A nanobody against a bacterial antibiotic biosynthesis monooxygenase

An arginine on a helix of the target, a bacterial enzyme of the antibiotic biosynthesis monooxygenase (ABM) superfamily, is the most distinctive residue of this site. It offers both a positive charge and a long stem to lean against, close to an exposed strand edge. All structures and binding outcomes here are predictions, with no affinity measurements behind them.

Target sequence: MAVIYEVSLSVDRAIEAEYRAWLDEHIRAMRALPGFTSAVLYDVLDPPPPAGQFAICVRYRVLDQAALETYLREHAPRMRAEGERRFAGRFRASRRVLRSIAAH

Starting nanobody: QVQLQESGGGLVQPGGSLRLSCAASGSFIRILDAGWYRQAPGKQREQVATIYLSGSADYADSVKGRFTISRDNAKNTVYLQMNSLKPEDTAVYYCNAFIKLSKYYWVDSWGQGTQVTVSS

Predicted complex (target, then binder):
């Protein structure tokens, strides 16, 4: 069953343009990984982020839970390091996994 | 949120040593990978060392052979042993960790930093 790998980001506004441009390229690299079939990028309208920050969310559709576990084991440290190398201290990230159980 | 607490910074003479510690607060958490970064005045924060769950480590070229990162998983603590310190190592040192809070939830967390000053 497909899963959603959701990445929630809160980012310093001072780097907004640079971060958004980098994130587009990063998402393309993520979509090239085995089992990553699509991605949707969202601005978070509510709740508002802390002052001086903006909030965004990326939802990756992943083929199944096994593909996600392979990603977390084999690719995630490198992909995470790309953002830390460039923007360390200027963003915060959290991640969760969702599975669709119904559509209405 | 998980809190990371750095300690062990201070003033030291060139050639001296310091050991930094980074402890993660919280029950039922697991550090997956972690690292030390540093920021000198007017400069961008840069990677110093990263340690993975396997115990393997990566180092910035400028610190290879002088610094050693290690971890104690039972204490949720990461260490940076800094030997042969040089004036250019002067910076605020920050701990960063990728932390699993549950089967399906992870966070990136940063400490508040600890000052290291290498001066005669």
């Amino acid at each position: 069953m497909a899963v959603i790998y959701e990445v929630s980001l809160s980012v310093d506004r001072a780097i907004e343009a640079e971060y958004r441009a980098w994130l587009d390229e990063h998402i393309r690299a993520m979509r090239a990984l085995p089992g990553f079939t699509s991605a949707v990028l969202y601005d978070v309208l509510d709740p508002p982020p802390p002052a001086g920050q903006f909030a965004i969310c990326v939802r990756y559709r992943v083929l199944d839970q096994a593909a996600l576990e392979t990603y977390l084991r084999e690719h995630a440290p490198r992909m995470r390091a790309e953002g830390e190398r460039r923007f360390a201290g200027r963003f915060r990230a959290s991640r969760r996994v969702l599975r669709s159980i119904a559509a209405h | 949120q998980v809190q990371l607490q750095e300690s062990g910074g201070g003033l030291v003479q060139p050639g001296g040593s310091l050991r930094l510690s980074c402890a993660a607060s919280g029950s039922f958490i697991r550090i997956l990978d972690a690292g030390w970064y540093r920021q000198a005045p007017g400069k961008q924060r840069e990677q110093v060392a990263t340690i993975y769950l396997s115990g393997s480590a990566d180092y910035a070229d400028s610190v290879k052979g002088r610094f050693t990162i290690s971890r104690d998983n039972a204490k949720n603590t990461v260490y940076l042993q800094m030997n042969s310190l040089k004036p250019e190592d002067t910076a605020v040192y920050y701990c960063n960790a990728f932390i699993k809070l549950s089967k399906y939830y992870w966070v990136d967390s940063w400490g508040q930093g600890t000052q290291v000053t290498v001066s005669s």

Numbering runs sequentially along each chain, without an antibody scheme. Every mutation is in the binder, and each variant is compared with its parent, the best design so far.

The arginine is target Arg80. At the start it forms salt bridges with binder Asp33 and Asp108 and a hydrogen bond with binder Asn96. In the binder's CDR3 loop, Tyr104, Trp106 and Asp108 make backbone hydrogen bonds to target Val97, Arg95 and Ala93, respectively, like an added strand.

The first variant combines Asp33Gln in CDR1 with Asn96Thr and Ile99Leu in CDR3, and predicted binding is stronger. Gln33 holds target Arg80 by a hydrogen bond in place of the salt bridge. Thr96 gives up its bond to that arginine and only grazes target Glu84, while position 99 makes no lasting contact either way. Binder Asp108 stops leaning on Arg80, but binder Tyr37 gains a hydrogen bond to target Glu84 and binder Asp58 a salt bridge to target Arg85. These new links may outweigh the losses. The variant becomes the parent.

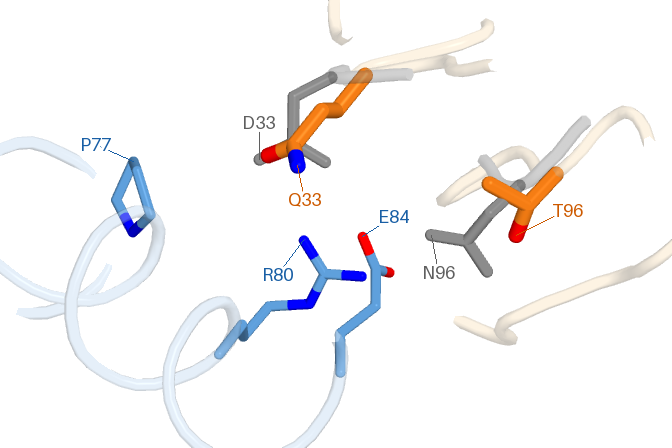
Asp33Gln and Asn96Thr near target Pro77, Arg80 and Glu84, with old side chains gray, new ones orange and target residues blue. In every panel, a dashed line is a polar contact in that particular model; the discussion ignores those that don't recur across predictions.

Next come Ile29Ala in CDR1, Leu53Ser in CDR2 and Phe98Ile in CDR3, which together rank higher. Phe98 lies against target Arg80 and Arg95, whereas the smaller isoleucine keeps only Arg80. Ser53 brushes target Pro77, and position 29 stays out of contact. The pose shifts: binder Tyr37 hydrogen-bonds to the backbone of target Gly89, and binder Tyr52 settles against target Ala81. Among the losses are binder Gln33's bond to Arg80 and binder Arg45's contact with target Ala88. Smaller side chains may allow a better fit, though none can be credited alone. All three are carried forward.

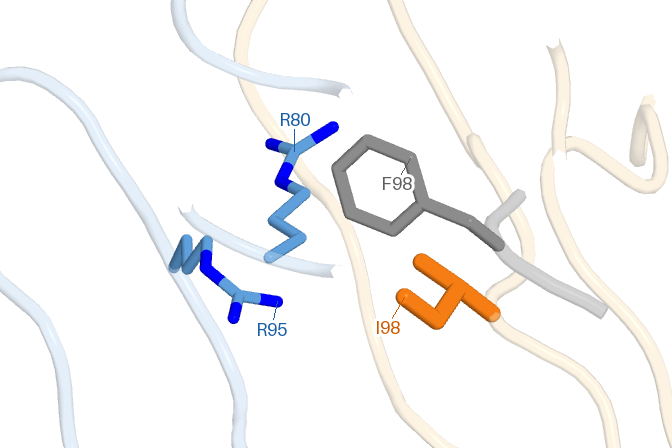
Phe98Ile beside target Arg80 and Arg95.

Tyr52Pro with Tyr104Gln is predicted to impair binding severely. In the parent, Tyr52 rests on target Ala81, Glu84 and Arg85. Tyr104 covers target Leu68, Leu72 and Val97 and hydrogen-bonds to target Gln65 and Glu69, so both its ring and its polar tip find partners. Neither replacement offers a broad ring, a likely cost. The variant has no reliable placement on the target, so its own contacts are unknown.

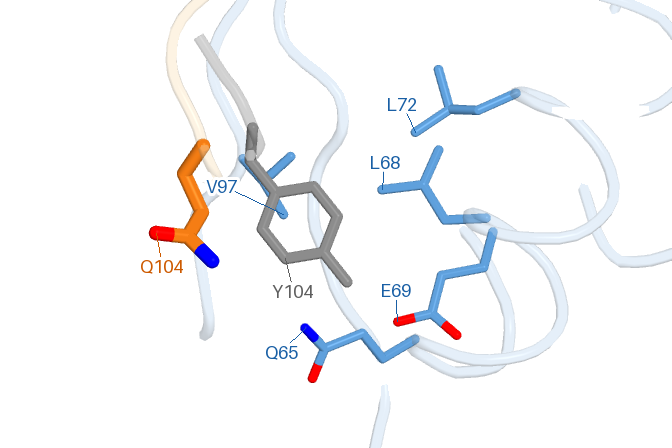
Tyr104Gln with target Gln65, Leu68, Glu69, Leu72 and Val97.

With Tyr52Glu, Tyr104Asp and Asp108Tyr, predicted affinity is far lower. The new acids would sit near target Glu84 and Glu69, inviting repulsion, and a bulky ring replaces the compact aspartate lying along target Arg92 and Ala93. These explanations are inferences, since no dependable complex emerges.

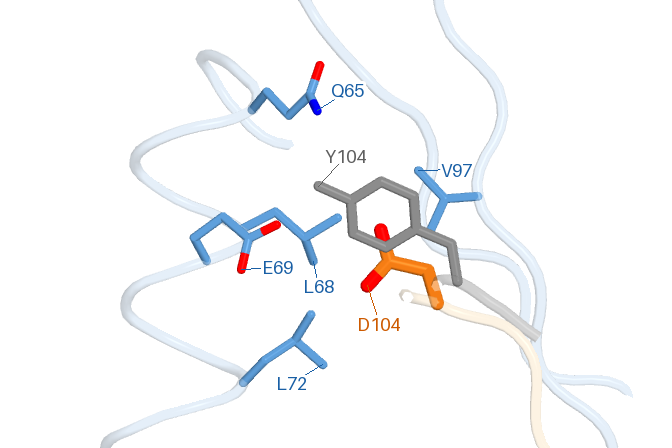
Tyr104Asp laid onto the parent's pose, near target Leu68, Glu69 and Val97.

Asp58Glu and Tyr105Gln are strongly disfavored by the calculation, which finds no convincing pose. Glutamate keeps the charge that pairs with target Arg85 but lengthens its reach. Tyr105 only skims target Arg95 and Arg96 in the parent. The contacts do not explain so large a drop.

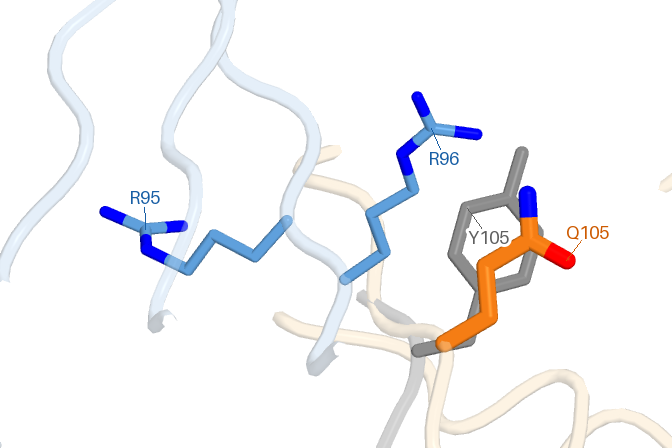
Tyr105Gln next to target Arg95 and Arg96.

The variant carrying Gln33Met, Tyr52Gly and Tyr104Ser ranks far lower and cannot be placed reliably. Gln33 is by now marginal to the interface. Glycine and serine, however, remove most of the surface with which the two tyrosines cover the target, which seems the likelier cause.

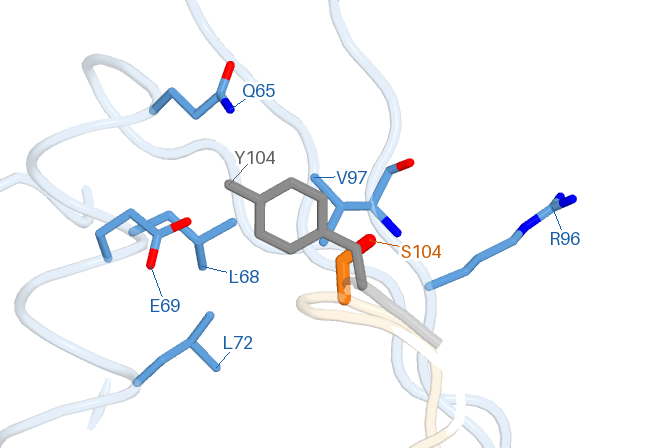
Tyr104Ser laid onto the parent's pose, near target Leu68, Leu72 and Val97.

For Tyr52Phe, Lys103Phe and Asp108Glu, predicted binding is much weaker, again with an uncertain pose. Phe52 keeps the ring but drops the hydroxyl, and Phe103 removes a positive charge that lightly meets target Glu69. Glu108 keeps its charge, yet may be too long for the fit against target Ala93. Chemical similarity is no guarantee, although the responsible mutation is unclear.

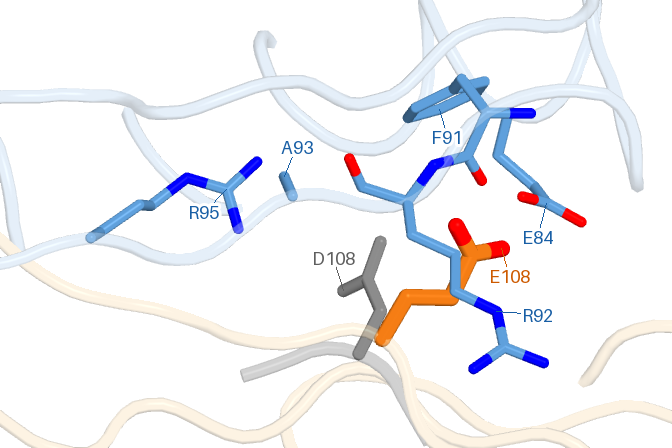
Asp108Glu laid onto the parent's pose, near target Arg92, Ala93 and Arg95.

Ala57Thr in CDR2 and Lys100Gln in CDR3 are predicted to improve binding. Neither position has a persistent target contact before or after, but binder Ser53 now rests more fully on target Pro77. The effect may be indirect: threonine suits extended backbone, and losing a lysine could ease the approach to an arginine-rich surface. This variant is the new parent.

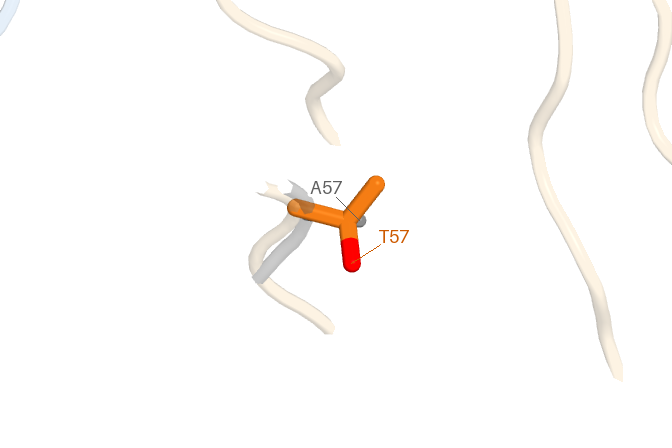
Ala57Thr, with no target residue close enough to be drawn.

Combining Thr50Lys, Tyr52Gln and Tyr104Ile gives a far lower predicted affinity and no settled pose. Thr50 scarcely reaches target Glu84, and any attraction a lysine adds there evidently fails to compensate. Gln52 lacks the ring, while Ile104 is hydrophobic but cannot supply the side-chain hydrogen bonds to target Gln65 and Glu69.

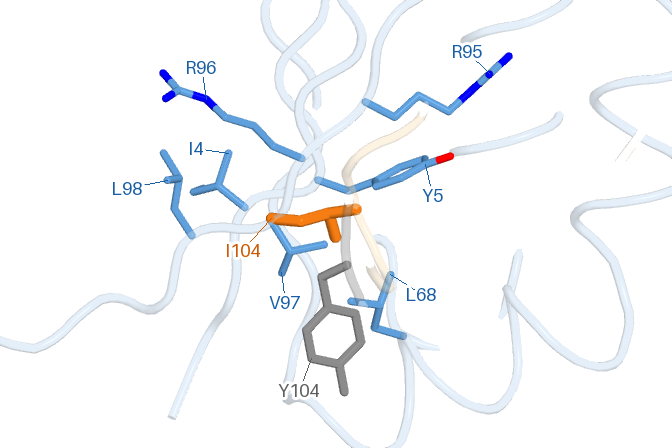
Tyr104Ile laid onto the parent's pose, near target Leu68, Arg95 and Val97.

Ser53Ile, Tyr105Asp and Asp108Phe rank much lower, with no trustworthy complex. The parent's Asp108 forms a salt bridge with target Arg95, which phenylalanine cannot do. Ile53 may crowd target Pro77, and an acid at binder position 105 brings no rescue despite nearby target Arg95 and Arg96.

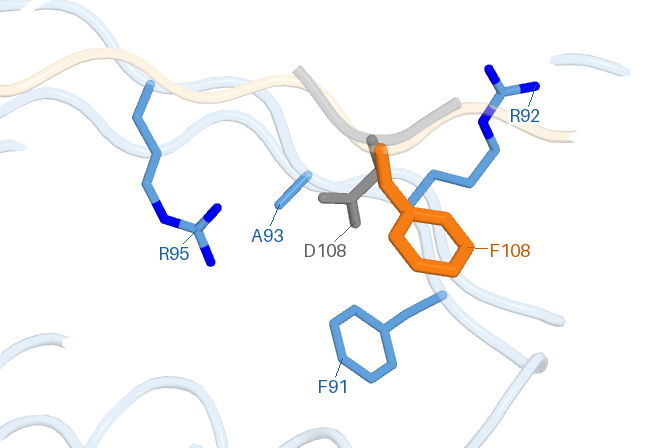
Asp108Phe laid onto the parent's pose, near target Arg92, Ala93 and Arg95.

The calculation heavily disfavors Tyr52Arg, Ile98Ser and Tyr104Phe, leaving the pose unresolved. Arg52 would put positive charge beside target Arg85, and Ser98 offers little surface to target Arg80. Phe104 removes only the hydroxyl facing target Gln65 and Glu69, but the accompanying mutations prevent us from judging that group's worth.

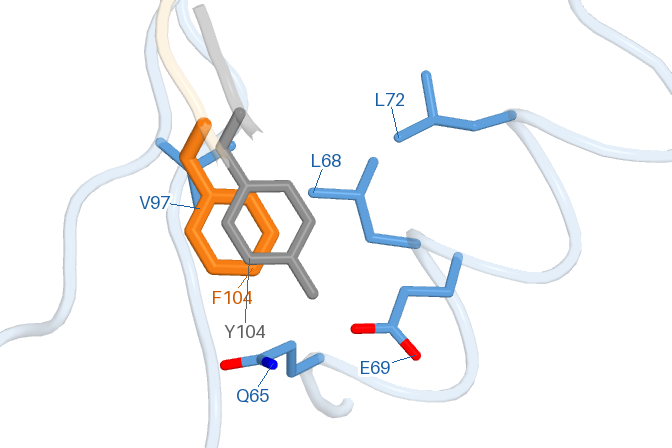
Tyr104Phe among target Gln65, Leu68, Glu69, Leu72 and Val97.

Predicted binding is far weaker with Gln33Glu, Ile98Phe and Tyr105Gln, and no credible pose remains. Glu33 could attract target Arg80 but also repel target Glu84, both of which Gln33 lightly contacts. Phe98 is accommodated in the starting design, though it may fit the shifted pose less well.

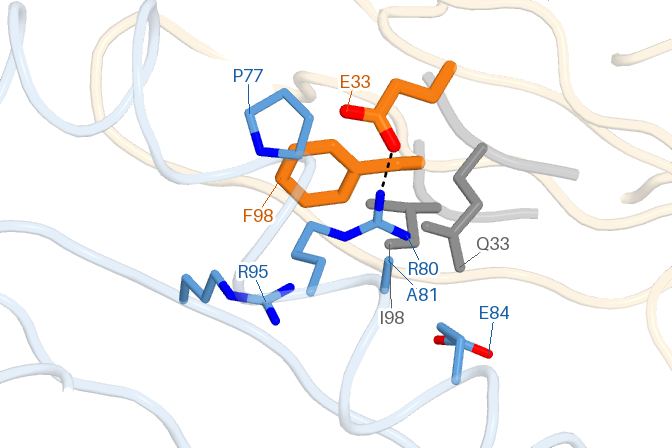
Ile98Phe and Gln33Glu near target Arg80, Glu84 and Arg95.

Ser53Ile, Ser56Asn and Tyr105Asn are predicted to impair binding greatly, and the binder's position becomes uncertain. Ser53 rests on target Pro77, while Ser56 just reaches target Arg85. With another loss of Tyr105, we may suspect that its ring supports the shape of CDR3, a role its slight target contacts would not reveal.

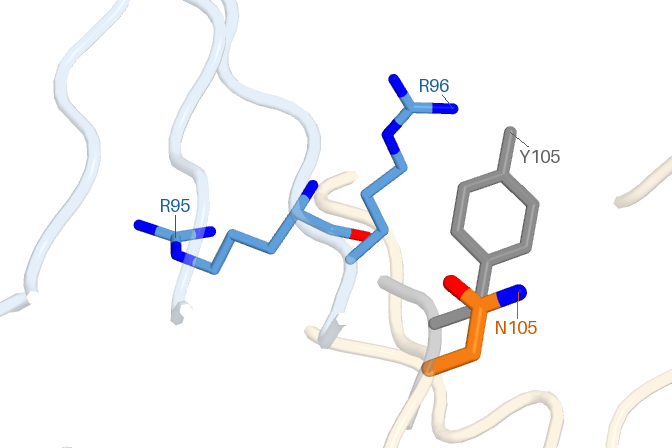
Tyr105Asn beside target Arg95 and Arg96.

The pair Ile98Phe and Tyr105Thr ranks far below the parent and yields no reliable pose. It enlarges the side chain against target Arg80 and removes the ring near target Arg95 and Arg96. Threonine suits strands, so strand preference at binder position 105 seems insufficient, at least alongside Phe98.

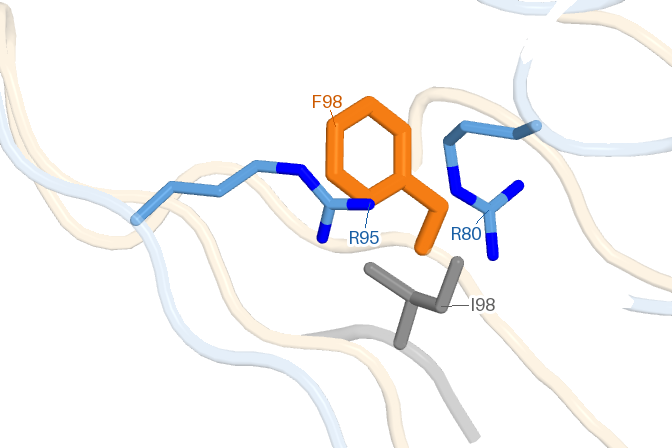
Ile98Phe with target Arg80 and Arg95.

After Trp106Gln, Val107Thr and Asp108Gln, predicted affinity is much lower and the complex is poorly defined. The parent's Trp106 spans target Leu72, Arg95 and Val97, and Val107 lies on target Ser94. The mutations remove hydrophobic surface and the charge that pairs with Arg95. Backbone pairing remains chemically possible, but probably needs that support.

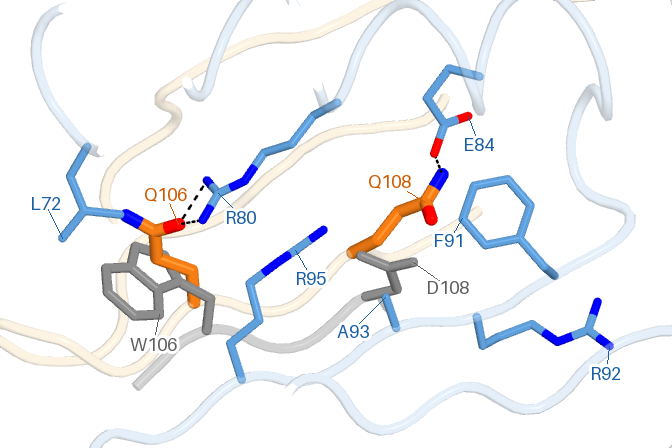
Trp106Gln and Asp108Gln near target Leu72, Ala93 and Arg95.

Tyr52Ile, Asp58Glu and Tyr105Asn are sharply disfavored by the calculation. With no dependable pose, we can only infer that branched isoleucine covers target Ala81, Glu84 and Arg85 poorly, or that glutamate disturbs the salt bridge to Arg85. The Tyr105 ring is also missing again.

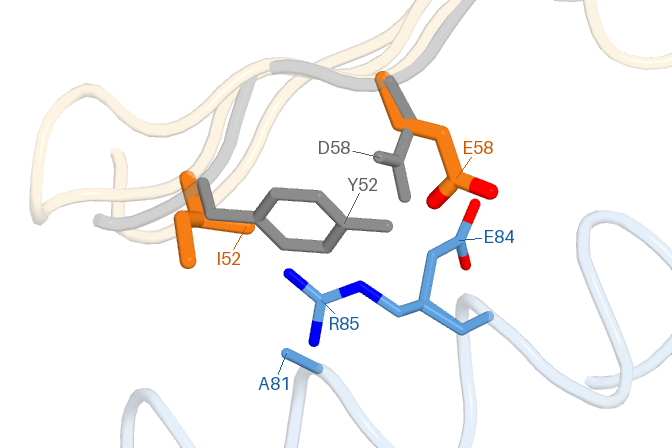
Tyr52Ile and Asp58Glu laid onto the parent's pose, near target Ala81, Glu84 and Arg85.

With Ser53Gln, Lys103Tyr and Tyr104Glu, predicted binding is far weaker and no clear pose appears. Gln53 adds bulk beside target Pro77. The other mutations remove a positive charge and add a negative one near target Glu69, while taking the ring off target Leu68, Leu72 and Val97. Both repulsion and lost packing are plausible.

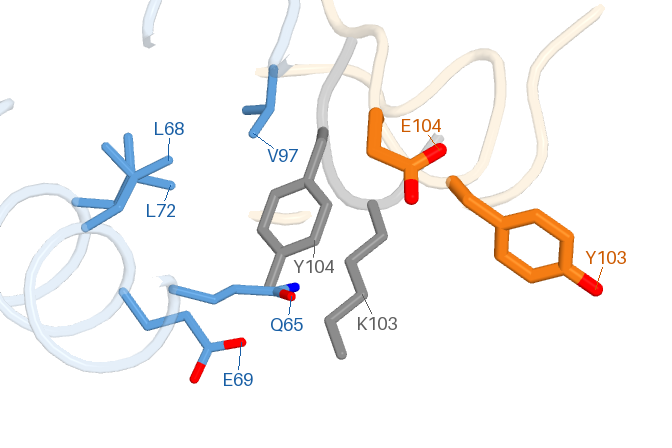
Tyr104Glu and Lys103Tyr near target Gln65, Leu68, Glu69, Leu72 and Val97.

The best design carries Ile29Ala, Asp33Gln, Leu53Ser, Ala57Thr, Asn96Thr, Phe98Ile, Ile99Leu and Lys100Gln. It ranks far higher than the start, with moderate confidence in its predicted interface.

Final nanobody: QVQLQESGGGLVQPGGSLRLSCAASGSFARILQAGWYRQAPGKQREQVATIYSSGSTDYADSVKGRFTISRDNAKNTVYLQMNSLKPEDTAVYYCTAILQLSKYYWVDSWGQGTQVTVSS

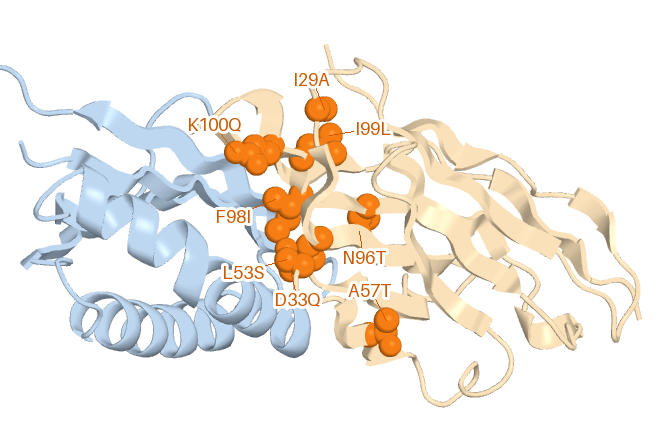
The final complex, with the target pale blue, the binder pale orange and side chains that differ from the start as orange spheres.

For this target, the predictions favor a CDR3 that pairs with the strand at target Ala93 and Arg95. They favor binder Tyr104 and Trp106 over the hydrophobic patch of target Leu68, Leu72 and Val97, with the tyrosine also bonding to target Gln65 and Glu69, and a short acid at binder position 108 facing target Arg95. Along the helix, the favored design sets binder Ile98 against target Arg80, a small Ser53 against target Pro77, the Tyr52 ring over target Ala81, and Asp58 opposite target Arg85. Framework Tyr37 and Trp110 of the binder cover the target's loop around Gly89.

The predictions argue against removing the interface rings or disturbing binder positions 104 to 108, including the lightly contacting Tyr105. Every disfavored variant alters that stretch and every favored one leaves it intact. Because the mutations always come in groups, this pattern is better supported than the verdict on any single residue.